Side chains at the interface of a minibinder and a DUF3942 protein

The target is a DUF3942 domain-containing protein from Bacillaceae, and the sequence used here may be just one domain of it. Its site brings together strands, a loop and a helical stretch, and the binder facing it is a helical minibinder of 80 residues.

Target sequence: MDFKREFILRTKAIYKETVTENMAYNKMCEKFESYFVDLKESLKKEIEVSNGEFDIMIDKNNVIEVLLNQRELQIVIEDTEVVVTIKYFDELQNEQVESKIDIIEYDSGAYKSQVFQSPITRNIIDNYLAIAFRDDLEKTFESYSE

Starting binder sequence: MLSEKIEKFIDSLYEQVSKHSGGGDEEEKEALYRAAEKANPKDPFEILAAIGRAFKKLFSPDFSQIFFEFYEEFHRELRR

In silico complex, binder last:
């Protein structure tokens, strides 16, 4: 075996896990971005007419925020983990509250949700939105009913 | 000592899953409690993650949707 082939093989072995983790990180970030870009495009008119009450803000490789009626879903993308929180007003405590609802970390070849024990899926991101907004949306729909 | 909201989450989750398995082996419910009790109580998220890991080990992937629904309910109850 010539040295060029050996150098390639040995160098790939040295960096195999780092390359795997970087690829998994990029796949995770693409899933979040694709999901929220699509969501933002689907609701573009609603964002425009909301006067700041509704927004989807995507800062690539850093943070994704969904704001609706002073309640917020925040996805903070860091070098080695993603932290998912909701922010809301607690009427009992009369204060703003942040609640951590998931952490996504590299484990065994993929970035995985620590609560759901799976790689990030569309269904998991759907659940984040539901945790943050379902009860608020149900109240709004009830008051609008005729 | 686990909070009432965590105990309610475990109990409700197990009750729903046991309907599909034809009734109760309390050992699975106790395993969920043990996982929660071993977690670091200073970080409430670690308690929930420990329950999630135990749930994944104990039950079929077919029950994932039940876990999603009760996890959402847990967070809704925190806001009440």
């Amino acid at each position: 075996m010539d040295f060029k082939r050996e150098f390639i093989l040995r160098t790939k072995a040295i960096y195999k896990e780092t390359v795997t983790e970087n690829m998994a990180y990029n796949k995770m970030c693409e899933k979040f971005e694709s999901y929220f870009v699509d969501l933002k495009e689907s609701l573009k008119k609603e964002i425009e007419v909301s006067n700041g009450e509704f927004d989807i803000m995507i800062d690539k490789n850093n943070v994704i925020e969904v704001l609706l009626n002073q309640r917020e879903l925040q996805i903070v993308i860091e070098d080695t983990e993603v932290v998912v929180t909701i922010k809301y007003f607690d009427e009992l405590q009369n204060e703003q509250v942040e609640s951590k609802i998931d952490i996504i970390e590299y484990d065994s070849g993929a970035y995985k949700s620590q609560v759901f024990q799976s790689p990030i899926t569309r269904n998991i991101i759907d659940n984040y939105l539901a945790i943050a907004f379902r009860d608020d949306l149900e109240k709004t729909f009830e008051s609008y009913s005729e | 000592m686990l909070s009432e909201k965590i105990e309610k989450f475990i109990d409700s989750l197990y009750e729903q899953v046991s309907k599909h398995s034809g009734g109760g082996d309390e050992e699975e419910k106790e395993a969920l409690y043990r996982a929660a009790e071993k977690a670091n109580p200073k970080d409430p998220f670690e308690i929930l993650a420990a329950i999630g890991r135990a749930f994944k080990k104990l039950f079929s992937p077919d029950f994932s949707q039940i876990f999603f629904e009760f996890y959402e309910e847990f967070h809704r109850e925190l806001r009440r």

On the target, the strands present Arg71, Ile86, Tyr88 and the run from Lys100 to Ile103. The loop presents Gln114, Val115, Phe116 and Gln117, and the helical part runs from Asn123 to Glu138, including Ile131, Arg134 and Asp135. The binder meets this surface with its third and fourth helices.

All structures here are computed, and every effect on binding is inferred from those models rather than measured. Each variant carries one substitution and is compared with the parent sequence, meaning the best design up to that point.

The substitution Y71F makes predicted binding much weaker. The binder's Tyr71, in helix 4, rests against target Val115, Phe116 and Ile131 and forms a hydrogen bond with the backbone of Ile101. Phenylalanine keeps the nonpolar contacts but has no hydroxyl for that bond. The likely lesson is that a backbone polar group beside a hydrophobic patch needs a partner once the binder covers it.

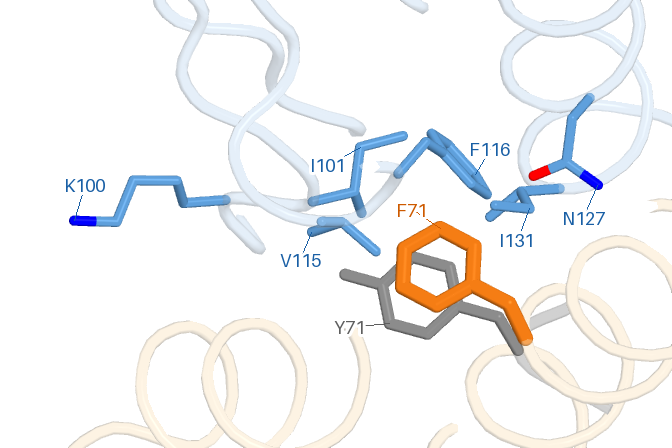
Y71F near target Ile101, Val115, Phe116 and Ile131, with the old side chain in gray, the new one in orange and target residues in blue. Throughout, dashed lines are the polar contacts of just the one model drawn; the discussion ignores those that don't recur across predictions.

With F67L, predicted affinity is far lower. The binder's Phe67, a turn earlier in helix 4, lies against Val115 and Phe116 of the target loop, whereas leucine only grazes them. Both side chains are hydrophobic, so the difference probably lies in the reach and broad face of the ring.

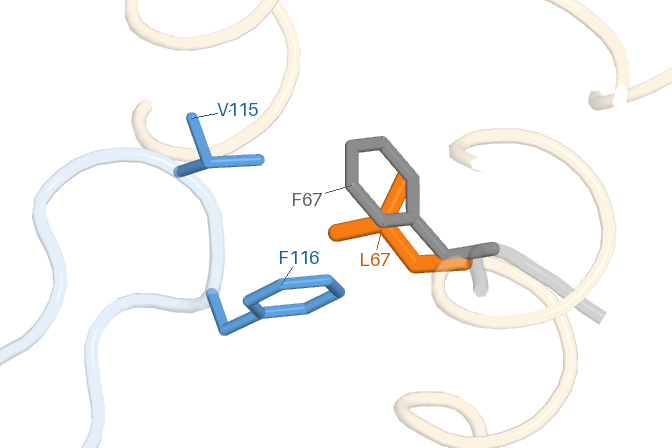
F67L beside target Val115 and Phe116.

R79F is predicted to be very damaging. Near the end of helix 4, the binder's Arg79 touches target Arg71 and Tyr88, hydrogen-bonds to the backbone of Ile131 and forms a salt bridge with Asp135, though it also brings its positive charge close to that of Arg71. Phenylalanine removes the repulsion and adds contact with Ile86, but it gives up both polar links. That loss seems to outweigh the gains, even with binder Arg76 now pairing with target Asp135 and Glu138.

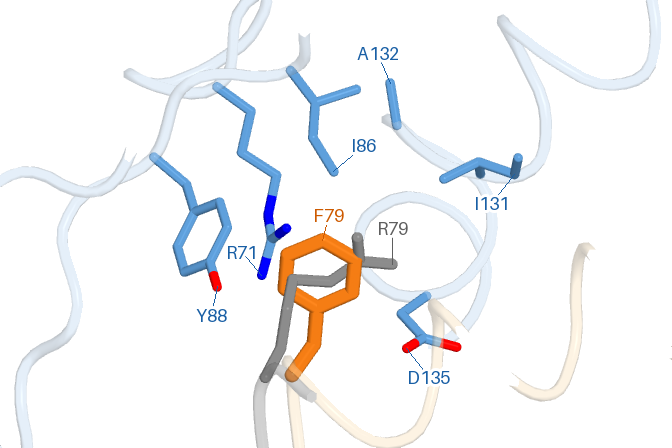
R79F among target Arg71, Ile86, Tyr88, Ile131 and Asp135.

A49G is expected to hurt a great deal. The methyl group of binder Ala49, in helix 3, sits against target Gln114. Glycine hardly reaches the loop, and binder Lys56 also loses its packing against target Gln117. Since glycine favors helices much less than alanine does, the cost may combine a lost contact with a less stable helix.

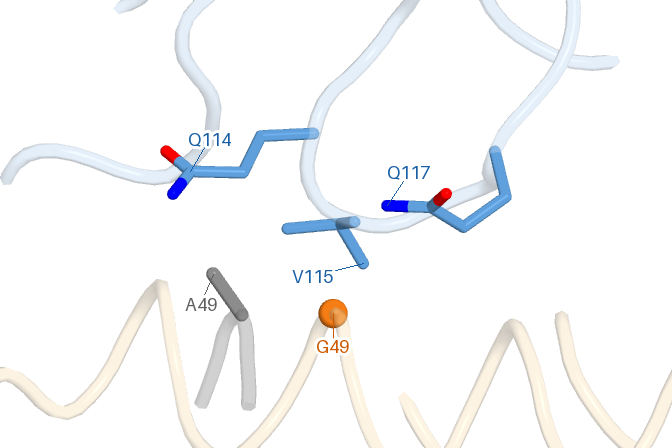
A49G next to target Gln114, Val115 and Gln117.

Predicted binding is sharply reduced by Y71L. Leucine in the binder still contacts target Val115, Phe116 and Ile131, but, like phenylalanine, it cannot hydrogen-bond to the Ile101 backbone. Two differently shaped nonpolar replacements share this loss, which points to the tyrosine hydroxyl as the important feature.

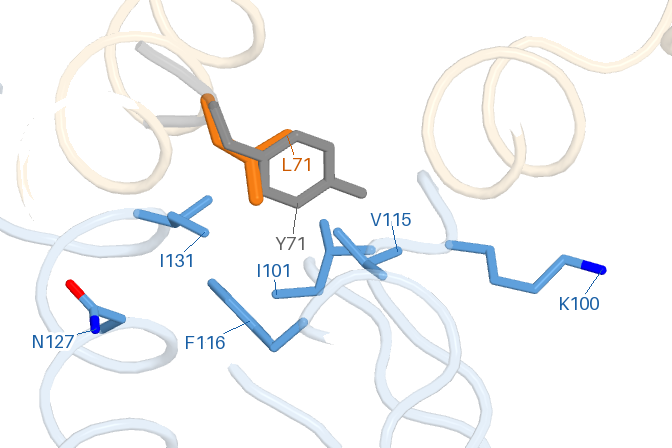
Y71L with target Ile101, Val115, Phe116 and Ile131.

For E72Q, predicted affinity is lower. The binder's Glu72 lies over Ala130 and Ile131 on the target helix and forms a salt bridge with Arg134. Glutamine, similar in size but neutral, keeps the Ala130 and Ile131 contacts and makes hydrogen bonds to Asn127 and Arg134. These apparently do not make up for the charge pair.

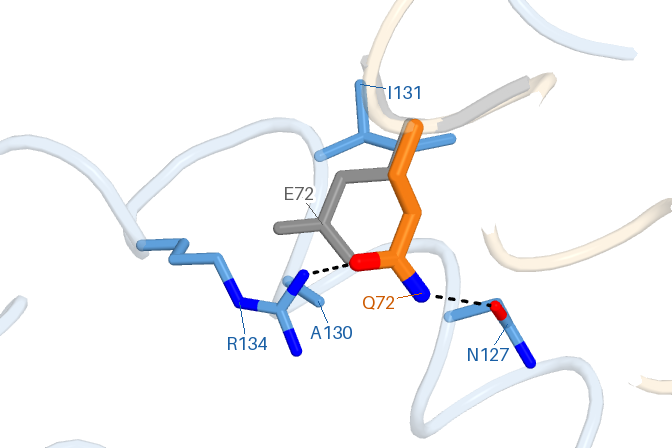
E72Q facing target Asn127, Ala130, Ile131 and Arg134.

D43M gives weaker predicted binding. Asp43, in the binder loop before helix 3, only brushes target Lys100, and methionine finds no consistent contact with the target. The contacts explain little here. A negative charge near the lysine may be useful, or aspartate may help cap the start of the helix.

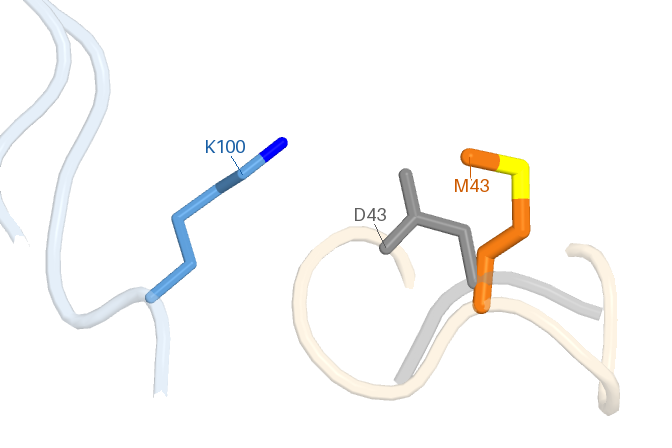
D43M near target Lys100.

With R79Q, predicted binding is improved. Where the binder's arginine set like charges together, glutamine forms a hydrogen bond with target Arg71. It keeps the bond to the Ile131 backbone and the contact with Tyr88, and adds contact with Ile86. Position 79 no longer pairs with Asp135, but binder Arg76 now bridges to both Asp135 and Glu138. Those bridges also appear with R79F, so they cannot alone explain the gain. More likely, glutamine relieves the repulsion while still satisfying nearby polar groups. This variant becomes the parent sequence.

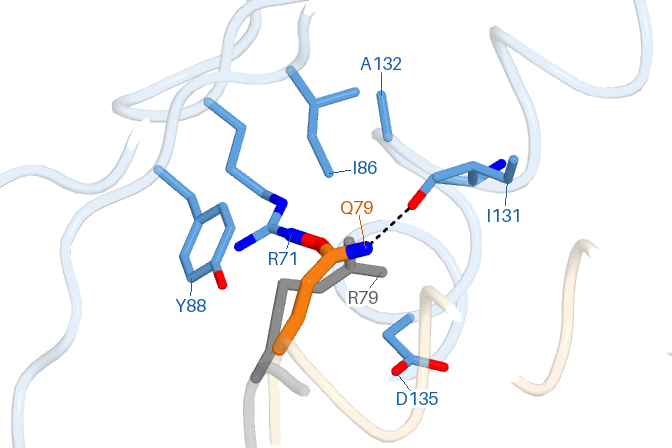
R79Q among target Arg71, Ile86, Tyr88, Ile131 and Asp135.

Q79L lowers predicted affinity relative to this new parent sequence. Leucine still lies against target Ile86 and Tyr88, and the binder backbone hydrogen-bonds to target Arg71, but the bond to the Ile131 backbone disappears. Phenylalanine lacks that bond too, which suggests that this position needs a polar tip as well as nonpolar contact.

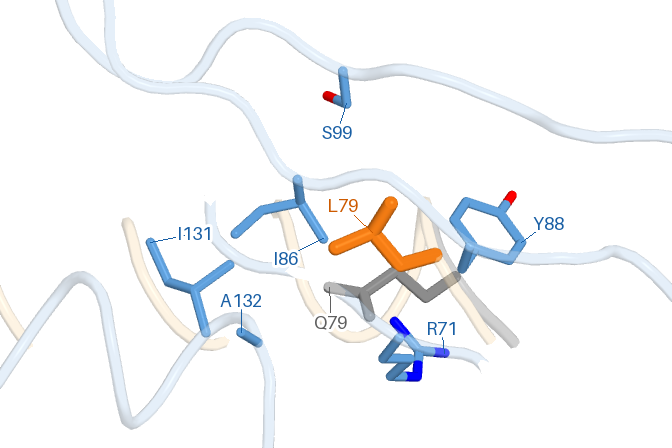
Q79L beside target Arg71, Ile86, Tyr88 and Ile131.

When Y71F is made in the parent sequence carrying Gln79, predicted binding is again much weaker. The ring stays against target Val115, Phe116 and Ile131, but the hydrogen bond to Ile101 is gone, and binder Phe45 loses contact with Ile101 as well. The apparent need for the hydroxyl thus holds in both backgrounds.

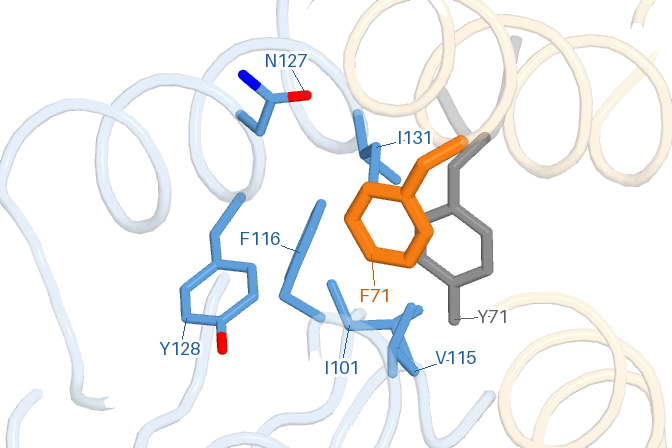
Y71F in the Gln79 background, with target Ile101, Val115, Phe116 and Ile131.

F45V is predicted to be highly damaging. The binder's Phe45, in helix 3, spans the target strand from Lys100 to Ile103 and reaches loop residues Gln114 and Val115. Valine keeps only the strand contacts, while binder Ala49 picks up contact with Val115. The lost loop contacts need not be the cause: valine is short and branches at its beta carbon, so it may fill the space poorly and sit less comfortably in a helix.

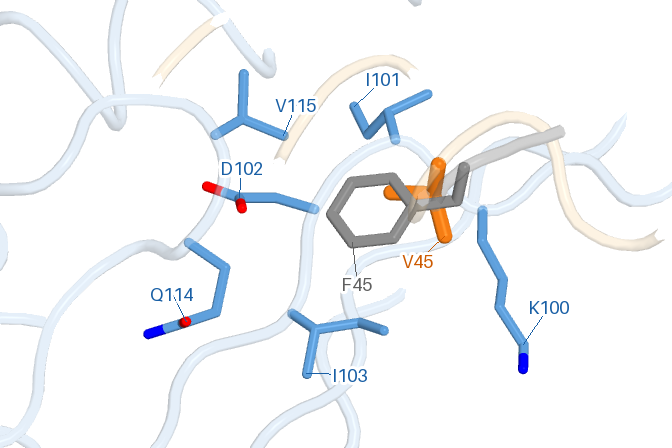
F45V against target Lys100 to Ile103, Gln114 and Val115.

Predicted binding is far weaker with H75I. In the parent sequence, binder His75 sits in helix 4 against target Ile101 and Ile131. Isoleucine might seem a natural match for these neighbors, but the variant yields no reliable model of the complex, so its contacts cannot be read. A branched side chain may not fit where the flat ring does, though that remains a guess.

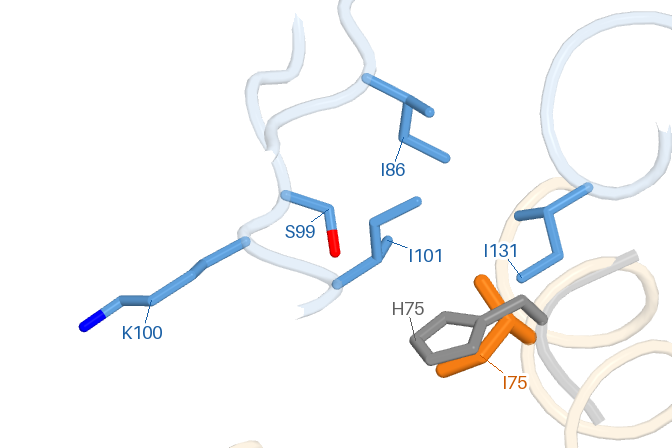
H75I with target Ile86, Ile101 and Ile131.

K56N leaves predicted binding essentially unchanged. The binder's Lys56, in helix 3, touches target Gln117 and hydrogen-bonds to its backbone, while the shorter asparagine keeps only the touch. Unlike the bond made by binder Tyr71, this one appears dispensable, perhaps because water can replace it at the edge of the site. The parent sequence keeps lysine.

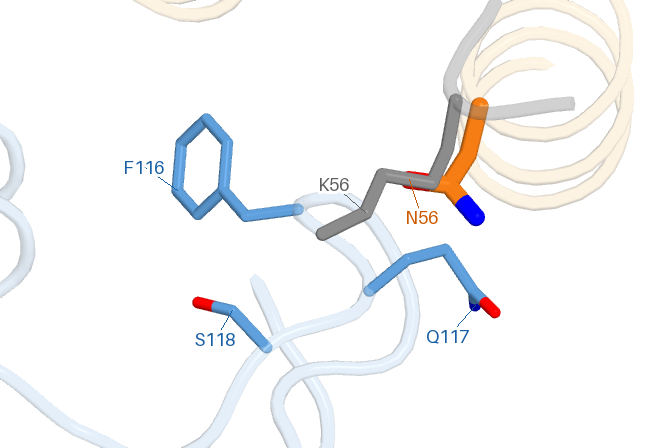
K56N near target Phe116, Gln117 and Ser118.

F68Y is predicted to be tolerated, with no clear gain. The binder's Phe68, in helix 4, lies against target Phe116, Asn123 and Ile124, and its backbone hydrogen-bonds to Asn127. Tyrosine preserves all of this, and binder Gln65 gains a hydrogen bond to target Asn123. The added hydroxyl finds no evident partner, and the substitution is not carried forward.

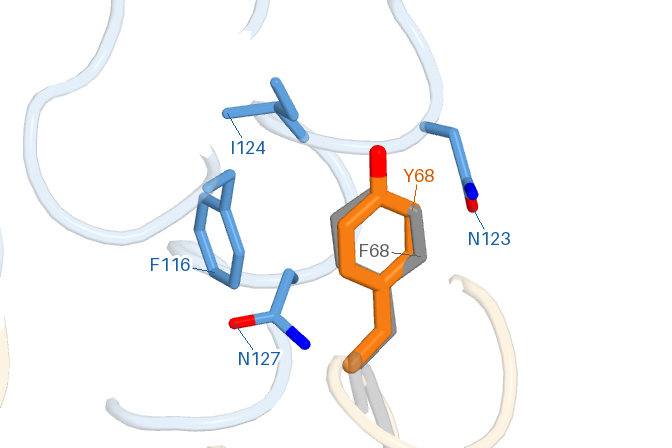
F68Y among target Phe116, Asn123, Ile124 and Asn127.

Predicted affinity is higher with F68M. Methionine keeps the contacts with target Phe116, Asn123 and Ile124 and the backbone bond to Asn127, and it also packs against Asn127. Binder Gln65 again bonds to target Asn123, but it does so in the tyrosine variant without benefit. A more plausible explanation is that a flexible chain follows this surface better than a rigid ring. Met68 joins Gln79 in the parent sequence.

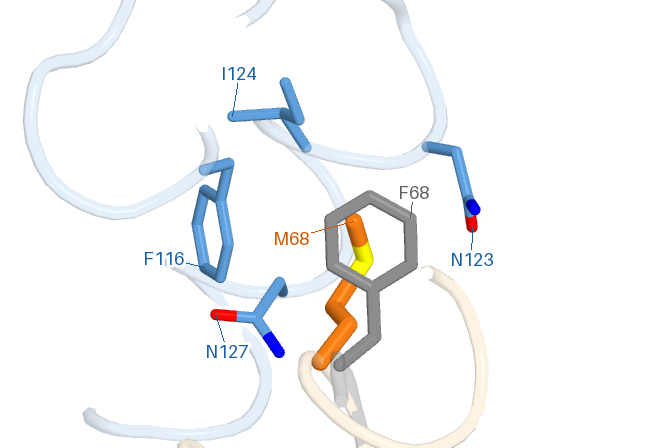
F68M among target Phe116, Asn123, Ile124 and Asn127.

Predicted binding is about the same after G24A. Position 24 lies in a binder loop away from the site, and neither glycine nor alanine makes a lasting contact with the target. The parent sequence retains glycine.

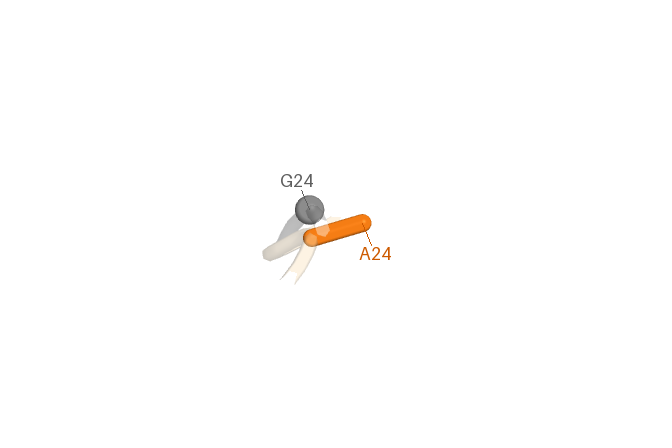
G24A, with no target residue close enough to be drawn.

F67M is expected to hurt considerably. Methionine touches target Phe116 but loses Val115, which the binder's Phe67 also covers. Elsewhere, binder Gln65 loses its bond to target Asn123, and binder Gln79 its contact with Ile86. Together with the leucine result, this suggests that a ring is needed to cover both loop residues. The same exchange can therefore have opposite predicted effects at adjacent positions.

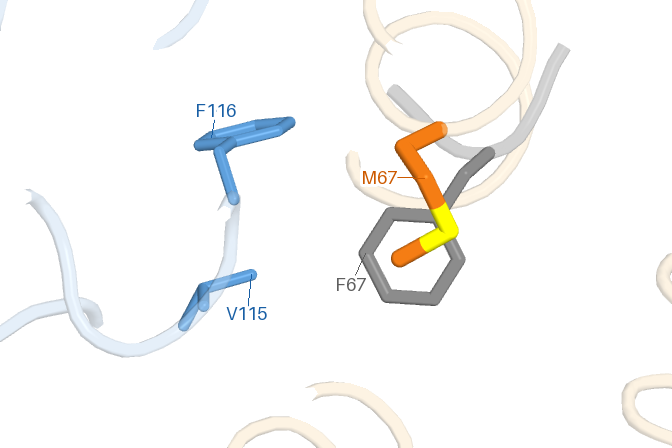
F67M beside target Val115 and Phe116.

With F45L, predicted binding is effectively unchanged, and the parent sequence keeps phenylalanine. Leucine in the binder contacts target Lys100 through Ile103 and lets go of Gln114 and Val115, just as valine does. The contact pattern therefore does not explain why the two fare so differently. Leucine's greater bulk and better helix propensity are plausible reasons.

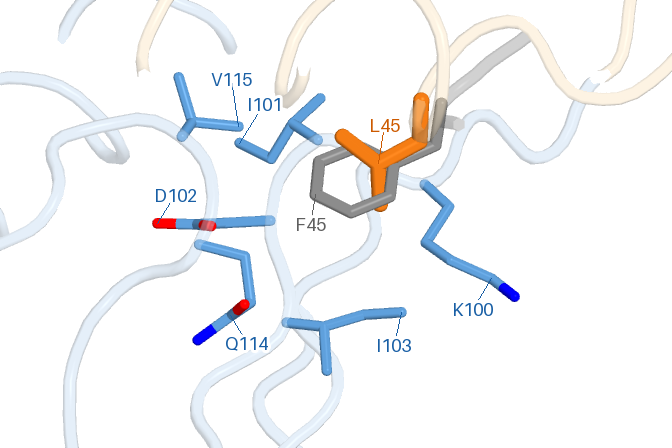
F45L against target Lys100 to Ile103, Gln114 and Val115.

The best design overall is F68M+R79Q, with stronger predicted binding than the starting sequence and a confidently modelled interface.

Final binder sequence: MLSEKIEKFIDSLYEQVSKHSGGGDEEEKEALYRAAEKANPKDPFEILAAIGRAFKKLFSPDFSQIFMEFYEEFHRELQR

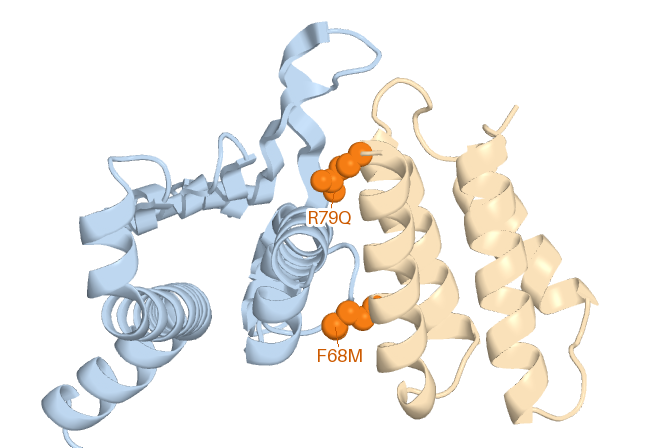
The whole final complex, with the target in pale blue, the binder in pale orange and the side chains changed by F68M+R79Q as orange spheres.

For this target, the predictions favor a hydrophobic center with well-placed polar groups. On binder helix 4, they favor phenylalanine at 67 to cover target Val115 and Phe116, flexible methionine at 68 against Phe116 and the target helix, and tyrosine at 71 to bond to the Ile101 backbone. Further along, they favor glutamate at 72 opposite target Arg134, histidine over isoleucine at 75, and neutral, polar glutamine at 79 to link target Arg71 with the Ile131 backbone. On helix 3, they favor a large nonpolar side chain at 45, either phenylalanine or leucine, and alanine at 49. Aspartate is preferred to methionine at binder position 43, where it pairs with target Lys100 in the final model, while positions 24 and 56 accept the substitutions tried.

The predictions argue against giving up the ring at binder position 67, the hydroxyl at 71 or the charge at 72. They also disfavor valine at 45, glycine at 49, and either a positive charge or a purely nonpolar side chain at 79.